# Mutating a minibinder against a Salegentibacter addiction module component

The target is an addiction module component from Salegentibacter, possibly just one domain of it.

Target sequence: MSTLELKNQVIDKLENADENLLKKVQATINDHEENKIVAHTVSGKPLTIKEYRAEVFKAERDIEQGRYYTTSELKTEMEKWKR

Starting binder: SIKTLNDLLDYIIEVLEEFEDKEDGEIVYLRIILLRNGIIVPDVTVAVLMSKKGAEIFGEIAQEAIKEYEENNADDDDDDELIIGIVFPLSKLQ

Predicted starting complex, target first:
């Protein structure tokens, strides 16, 4: 079965799905997207969207402890990123 | 038009400075991540003063700029990817 045929079968089944089934399908899709590898660290570790969100929480700890950049400091740092 | 990483970075800073509101803004945090060949090269946390509406508009403008950059560089295996997350301090109070 081709990917297109599978996609069409899923779409057909969803046309008659009730709200409870649609919520389960939505949750499955969201979980799949959250586990998709979107980055690697400097050491080469893969990152999912869930791991990216964990990095955001770490940034909140840094902010609470004063480890952050101002706009001016960011501007200077971004000059280092330029190619 | 936003064709290079340098164009994107210059534009992001320009827009950020435009929406910064040192008189009436509240603290807004940005998480900025540069991916180079899929590897996080720098990741930084930025604190700026913005109104809530200003931060939402900044986010929309930044997202559109990143999308334009990505579209102009879709066929380059060595593309840089810029990710910007906006974190409001009020999320800590919920």
């Amino acid at each position: 079965m081709s990917t297109l045929e599978l996609k069409n079968q899923v779409i057909d089944k969803l046309e008659n799905a009730d709200e409870n089934l649609l919520k389960k399908v939505q949750a499955t899709i969201n979980d799949h997207e959250e586990n998709k590898i979107v980055a690697h660290t400097v050491s080469g570790k893969p990152l999912t969207i869930k791991e990216y969100r964990a990095e955001v929480f770490k940034a909140e700890r840094d902010i609470e402890q004063g480890r952050y950049y101002t706009t001016s400091e960011l501007k200077t740092e971004m000059e280092k990123w330029k190619r | 038009s936003i064709k290079t990483l340098n164009d994107l970075l210059d534009y992001i800073i320009e827009v950020l400075e435009e929406f910064e509101d040192k008189e009436d803004g509240e603290i807004v945090y940005l998480r900025i991540i540069l991916l180079r060949n899929g590897i996080i090269v720098p990741d930084v946390t930025v604190a700026v003063l913005m109104s809530k509406k200003g931060a939402e508009i900044f986010g929309e403008i930044a997202q559109e700029a990143i999308k334009e950059y990505e579209e102009n560089n879709a066929d380059d295996d060595d593309d840089d990817e810029l990710i910007i997350g906006i974190v409001f301090p009020l999320s800590k109070l919920q």

Every structure and effect here is computed, so we are comparing predictions, not measurements.

## L9V, I39L and I40L

We begin with three mutations at once. The binder's Leu9, in helix 1, rests against the target's Met78, Trp81 and Lys82, while Ile39 and Ile40, in strand 2, make no lasting contact.

Predicted binding is far weaker, and the complex has no reliable arrangement. Valine may be too short for that greasy patch, or the strand mutations may disturb the fold. We keep the starting binder as our baseline, the best design so far.

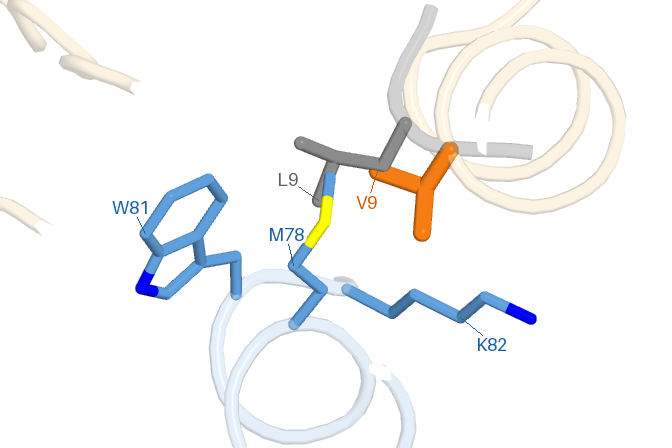
L9V beside the target's Met78, Trp81 and Lys82, with the old side chain gray, the new one orange and target residues blue. Here and below, any dashes link polar atoms that lie close in one sampled model; the discussion ignores those that don't recur across predictions.

## D80Q

Now take the binder's Asp80, in strand 3, which forms a salt bridge with the target's Arg83.

With glutamine there, the design ranks worse. Gln80 finds no stable partner, probably because a neutral amide lacks the charge that attracts arginine. Asp80 stays.

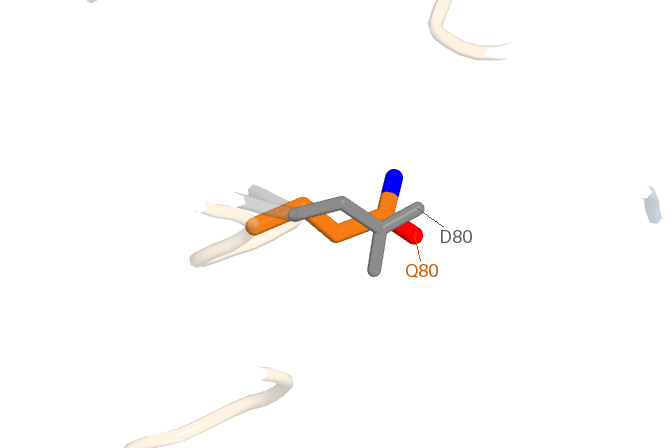
D80Q, with the old binder laid onto the new pose and no target residue near enough to draw.

## L9Y and R31Y

Here two binder residues become tyrosine: Leu9, against the target's Met78, Trp81 and Lys82, and Arg31 in strand 1, which pairs with the target's Glu55.

This design ranks far worse, with no trustworthy placement on the target. A ring could crowd the site at position 9, and Tyr31 cannot make a salt bridge, but we can't separate those effects. Both are dropped.

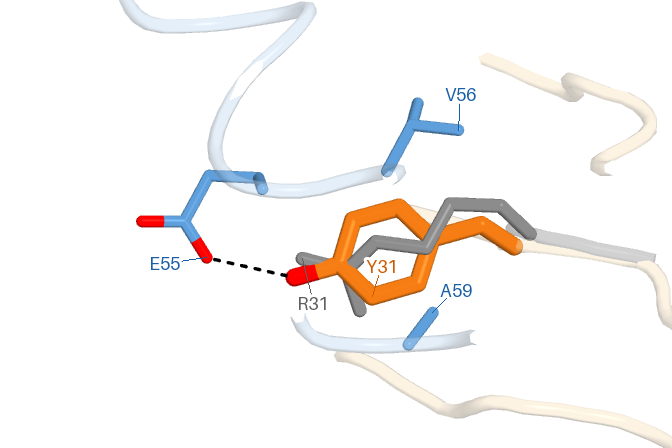
R31Y with the target's Glu55, Val56 and Ala59.

## D10V, V44T and T45S

The binder's Asp10, in helix 1, pairs with the target's Lys82 and lies near its like-charged Glu79. In strand 2, Val44 touches the target's Tyr69 and Trp81. Thr45 touches its Ala59, Ile63 and Tyr68, and hydrogen-bonds backbone to backbone with Tyr69.

The result is much weaker predicted binding and no dependable pose. Removing a charge, putting a hydroxyl among aromatic rings and trimming a methyl group could each contribute. The baseline stands.

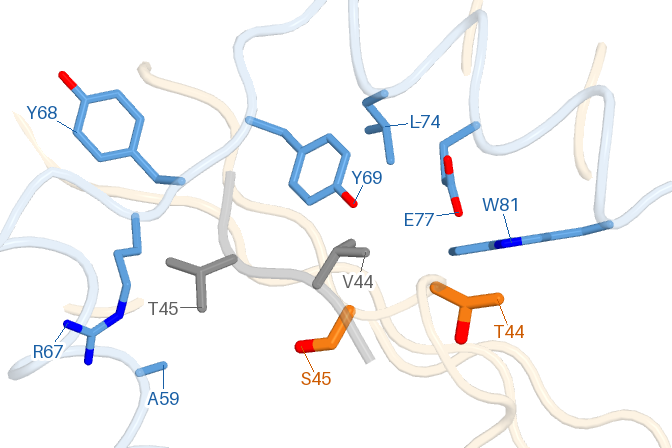
T45S and V44T laid onto the earlier design's pose, among target residues including Tyr68, Tyr69 and Trp81.

## G85N

In strand 3, the binder's Gly85 only grazes the target's Tyr52.

Asparagine makes predicted binding stronger. Asn85 leans on the target's Thr41 and hydrogen-bonds to Glu55, although the binder's Ile32 loses touch with Met78. The gain plausibly comes from placing a hydrogen-bond donor beside an acid, and asparagine may also suit a strand better than flexible glycine. This becomes the baseline.

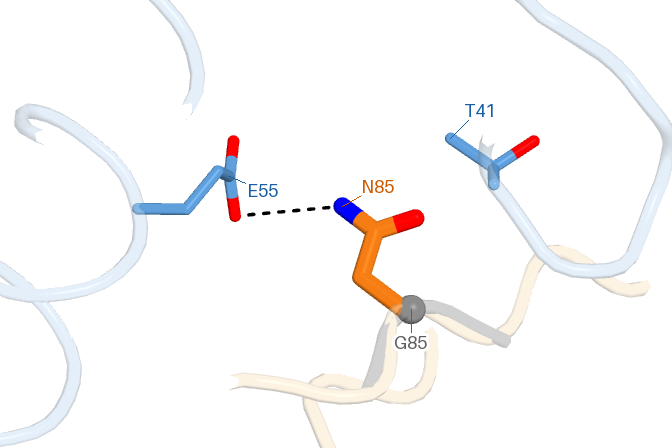
G85N with the target's Thr41 and Glu55, the old binder laid onto the new pose.

## D80Q, I84V and L90F

D80Q returns, again at the partner of the target's Arg83. The binder's Ile84, in strand 3, touches the target's Val42 and pairs with its backbone. Leu90, in a loop, lies against the target's Arg53, Val56 and Phe57.

The ranking hardly moves. Gln80 just brushes Arg83, Val84 keeps the old contacts, and Phe90 trades Arg53 for Glu60, adding a backbone hydrogen bond. The binder's Ile83 also reaches Thr41. These gains may offset the missing salt bridge. None of the three mutations is kept.

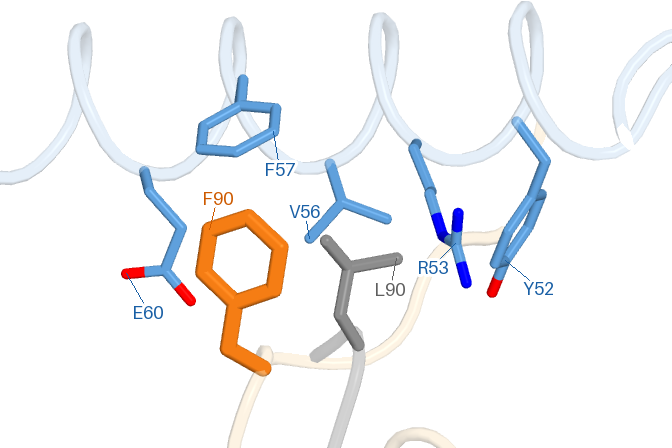
L90F with the target's Tyr52, Arg53, Val56, Phe57 and Glu60.

## P42E and A47L

Back in strand 2, the binder's Pro42 sits against the target's Trp81. Ala47 touches the target's Tyr68 and pairs with the backbone of Tyr69.

Together, the mutations rank better. Glu42 still touches Trp81 and now hydrogen-bonds to it, despite the like-charged Glu77 nearby. Leu47 keeps alanine's contacts and extends to Ile63, and the binder's Ile32 regains Met78. Fuller hydrophobic packing or the new hydrogen bond could be responsible. Both mutations enter the baseline.

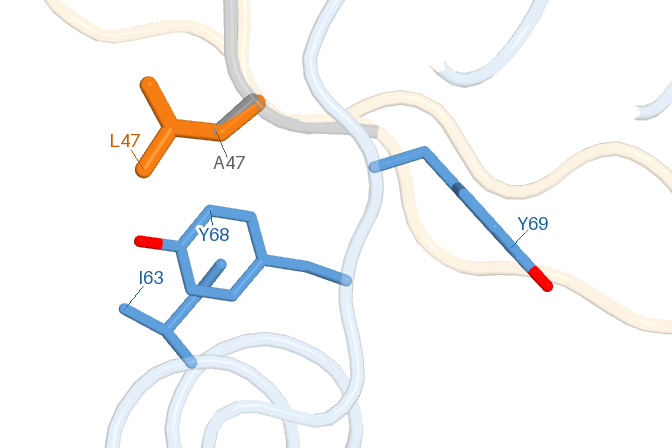
A47L with the target's Ile63, Tyr68 and Tyr69.

## E42R, Q63K and F88Y

Next we reverse the charge of the binder's Glu42, beside the target's Trp81 and Glu77. Gln63, in helix 2, touches the target's Val42, and Phe88, in a loop, makes a backbone hydrogen bond to its Tyr52.

Predicted binding strengthens. Arg42 lies on Trp81 and hydrogen-bonds to the backbone of Lys80, while Lys63 and Tyr88 keep their predecessors' contacts. The binder's Glu81 gains a salt bridge to Lys45, and its Ile32 leaves Leu74. Relieving repulsion from Glu77 is a tempting explanation, but no mutation is isolated here. We carry all three forward.

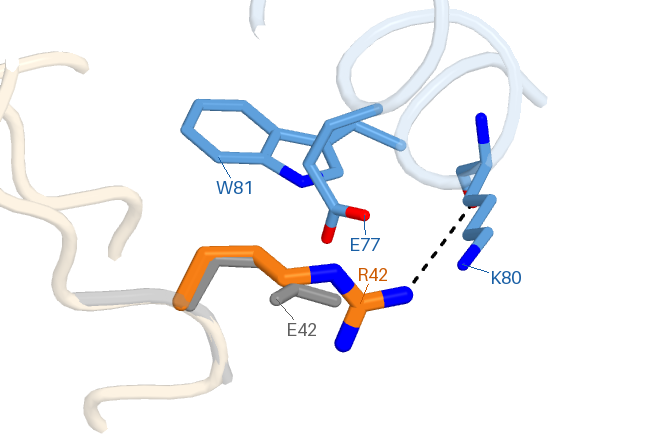
E42R with the target's Glu77, Lys80 and Trp81.

## Y29L

The binder's Tyr29, in strand 1, now spreads across the target's Ala59, Glu60 and Ile63.

Leucine ranks worse. It reaches only Ile63. The binder's Arg31 also loses Ala59 and its salt bridge to Asp62, and Leu16 loses Thr71. The broad ring seems both to cover the target helix and to help position its neighbours. Tyr29 remains.

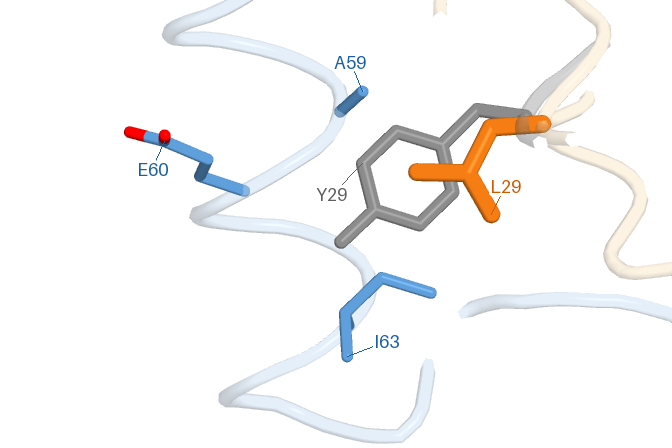
Y29L with the target's Ala59, Glu60 and Ile63.

## Y29L and R42E

Suppose we shrink the binder's Tyr29 again, over the target's Ala59, Glu60 and Ile63, and also restore glutamate in place of Arg42, which touches the target's Trp81 and the Lys80 backbone.

Predicted binding is weaker than the baseline's. The losses seen with Y29L recur, while Glu42 hydrogen-bonds to Trp81 and again sits near Glu77. The missing ring could be explanation enough. We keep neither mutation.

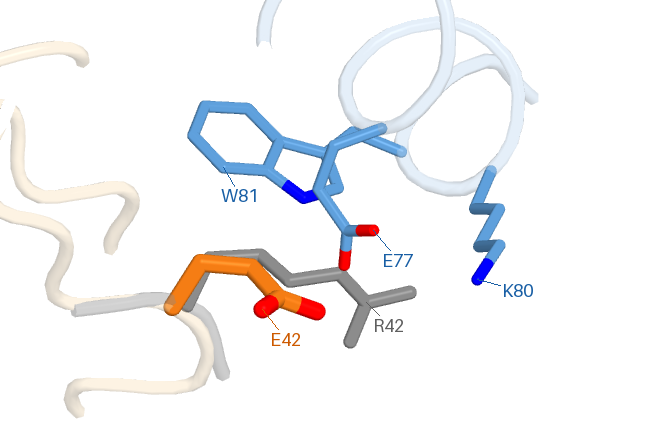
R42E with the target's Glu77, Lys80 and Trp81.

## D43E

The binder's Asp43, in strand 2, has no consistent contact in this baseline.

Lengthening it leaves predicted binding about the same. Glu43 forms a salt bridge with the target's Lys58 but also approaches Glu55, so attraction and repulsion may cancel. The baseline is unchanged.

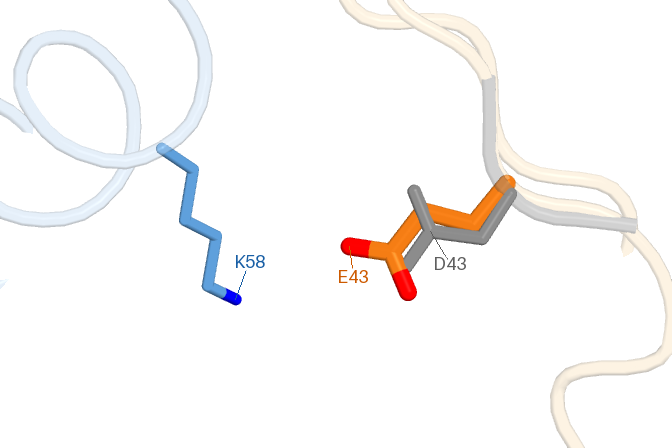
D43E with the target's Lys58.

## A62L

In helix 2, the binder's Ala62 only skims the target's Val42.

The leucine design ranks about level. Leu62 gets no firmer hold, so the added bulk apparently finds little to fill. Elsewhere, the binder's Glu17 loses its salt bridge to Lys75, and Arg42 its bond to Lys80. We stay with alanine.

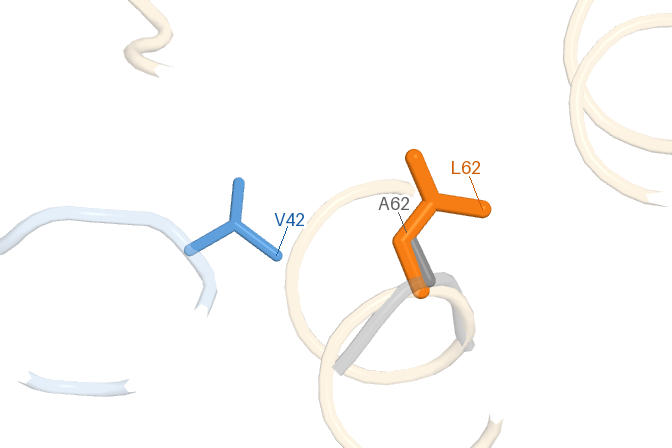
A62L with the target's Val42.

## I33T and R42E

The binder's Ile33, in strand 1, makes no regular contact with the target. Arg42 lies against the target's Trp81 and bonds to the Lys80 backbone.

We see essentially no change in rank. Thr33 has no partner either, and Glu42 touches and hydrogen-bonds to Trp81, near Glu77. Unless Thr33 compensates, position 42 accepts either charge, which weakens our earlier repulsion argument. Neither mutation is adopted.

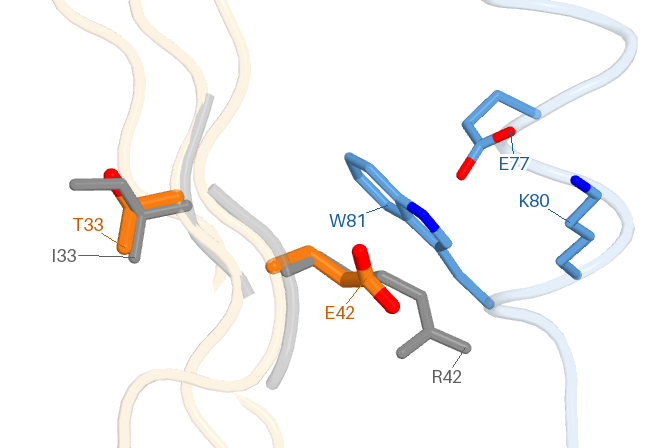
R42E and I33T, with the target's Glu77, Lys80 and Trp81.

## L9G, R31Q and D78K

The binder's Leu9 rests on the target's Met78 and Trp81. Arg31 bridges to the target's Glu55 and Asp62 while touching Ala59 and the like-charged Lys58. Asp78, in a loop, pairs with the target's Arg83.

Predicted binding weakens. Gly9 scarcely reaches Met78, Gln31 touches and hydrogen-bonds to Glu55 alone, and Lys78 has no partner. Other contacts shift too: the binder's Asn6 and Glu17 lose polar bonds, Ile32 swaps Met78 for Leu74, and Leu82 and Leu93 pick up Trp81 and Tyr52. Lost packing and lost charge pairs are both likely costs. We discard all three.

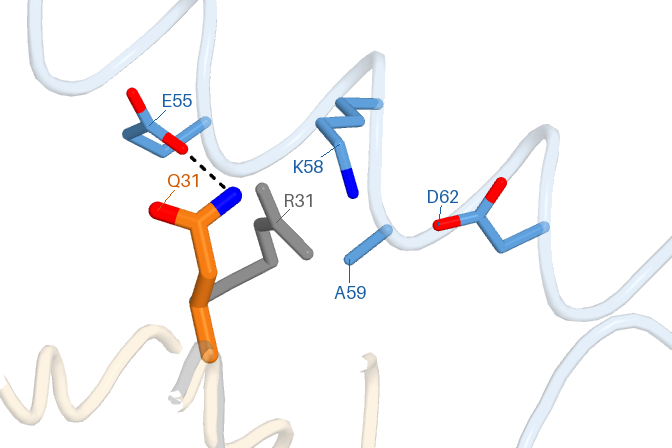
R31Q with the target's Glu55, Lys58, Ala59 and Asp62.

## I13M

The binder's Ile13, in helix 1, nestles against the target's Leu74, Lys75 and Met78.

Methionine makes no clear difference to predicted binding. It keeps those contacts and reaches Thr71, which the binder's Glu20 now also packs against. Meanwhile the binder's Arg42 and Glu81 lose their bonds to Lys80 and Lys45. Either hydrophobic side chain appears to fit, and Ile13 stays.

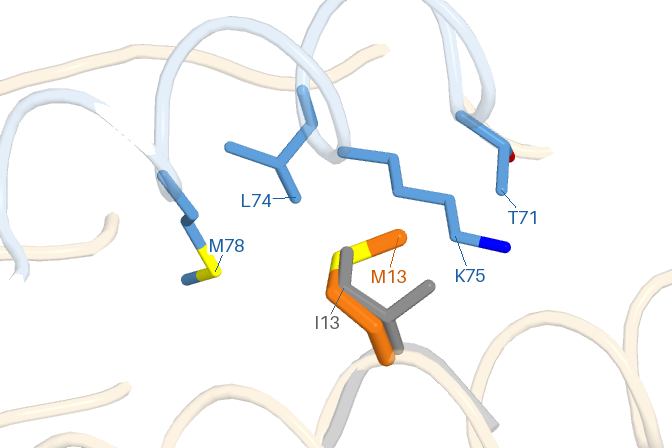
I13M with the target's Thr71, Leu74, Lys75 and Met78.

## E20Y

In the loop after helix 1, the binder's Glu20 hydrogen-bonds to the target's Thr71.

With tyrosine, the design ranks far worse. Tyr20 makes no lasting contact, the binder's Leu16 loses Thr71, and its Glu81 loses Lys45. Glutamate may anchor this end of the helix, though the contacts alone don't explain so large a drop. We keep Glu20.

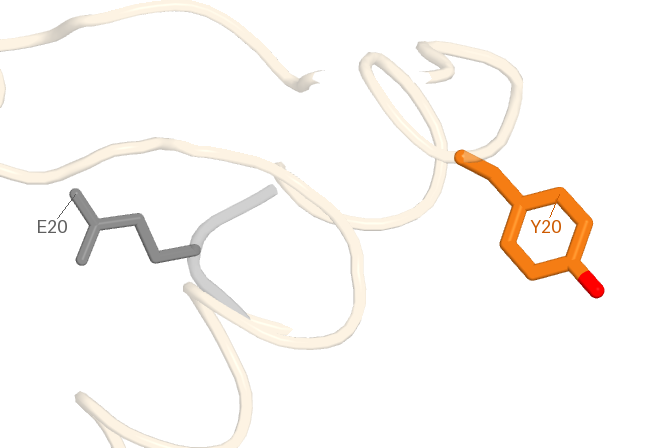
E20Y, with the old binder laid onto the new pose and no target residue close enough to show.

## What this target wants

The best design is the baseline reached with E42R, Q63K and F88Y. Relative to the start it carries P42R, A47L, Q63K, G85N and F88Y. It ranks far better, and its predicted interface is confident.

Final binder: SIKTLNDLLDYIIEVLEEFEDKEDGEIVYLRIILLRNGIIVRDVTVLVLMSKKGAEIFGEIAKEAIKEYEENNADDDDDDELIINIVYPLSKLQ

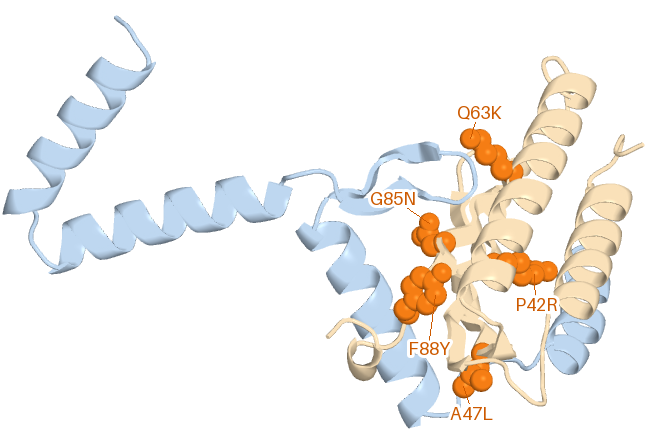
The whole final complex, target pale blue and binder pale orange, with side chains that differ from the start as orange spheres.

The predictions favor hydrophobic binder residues at 9, 13, 32, 34, 44 and 46, covering the target's Leu74, Met78 and Trp81. The binder's Thr45 and Leu47 pair with the target's Tyr69 backbone and cover Ile63 and Tyr68, while Ile84 pairs with its Val42.

Single mutations give the clearest preferences on the binder: an aromatic ring at 29, glutamate at 20 for the target's Thr71, aspartate at 80 for Arg83, and asparagine at 85 for Glu55. Support for Leu9, Arg31 and Leu47 comes from combined mutations and is less certain. Position 42 seems to need little beyond a side chain that lies against Trp81.

The predictions argue against shrinking the binder's Tyr29, putting tyrosine at 20 or neutralizing Asp80 alone, and they suggest caution in replacing Leu9 or Arg31. Extra reach at 13, 43 or 62 brings no predicted gain.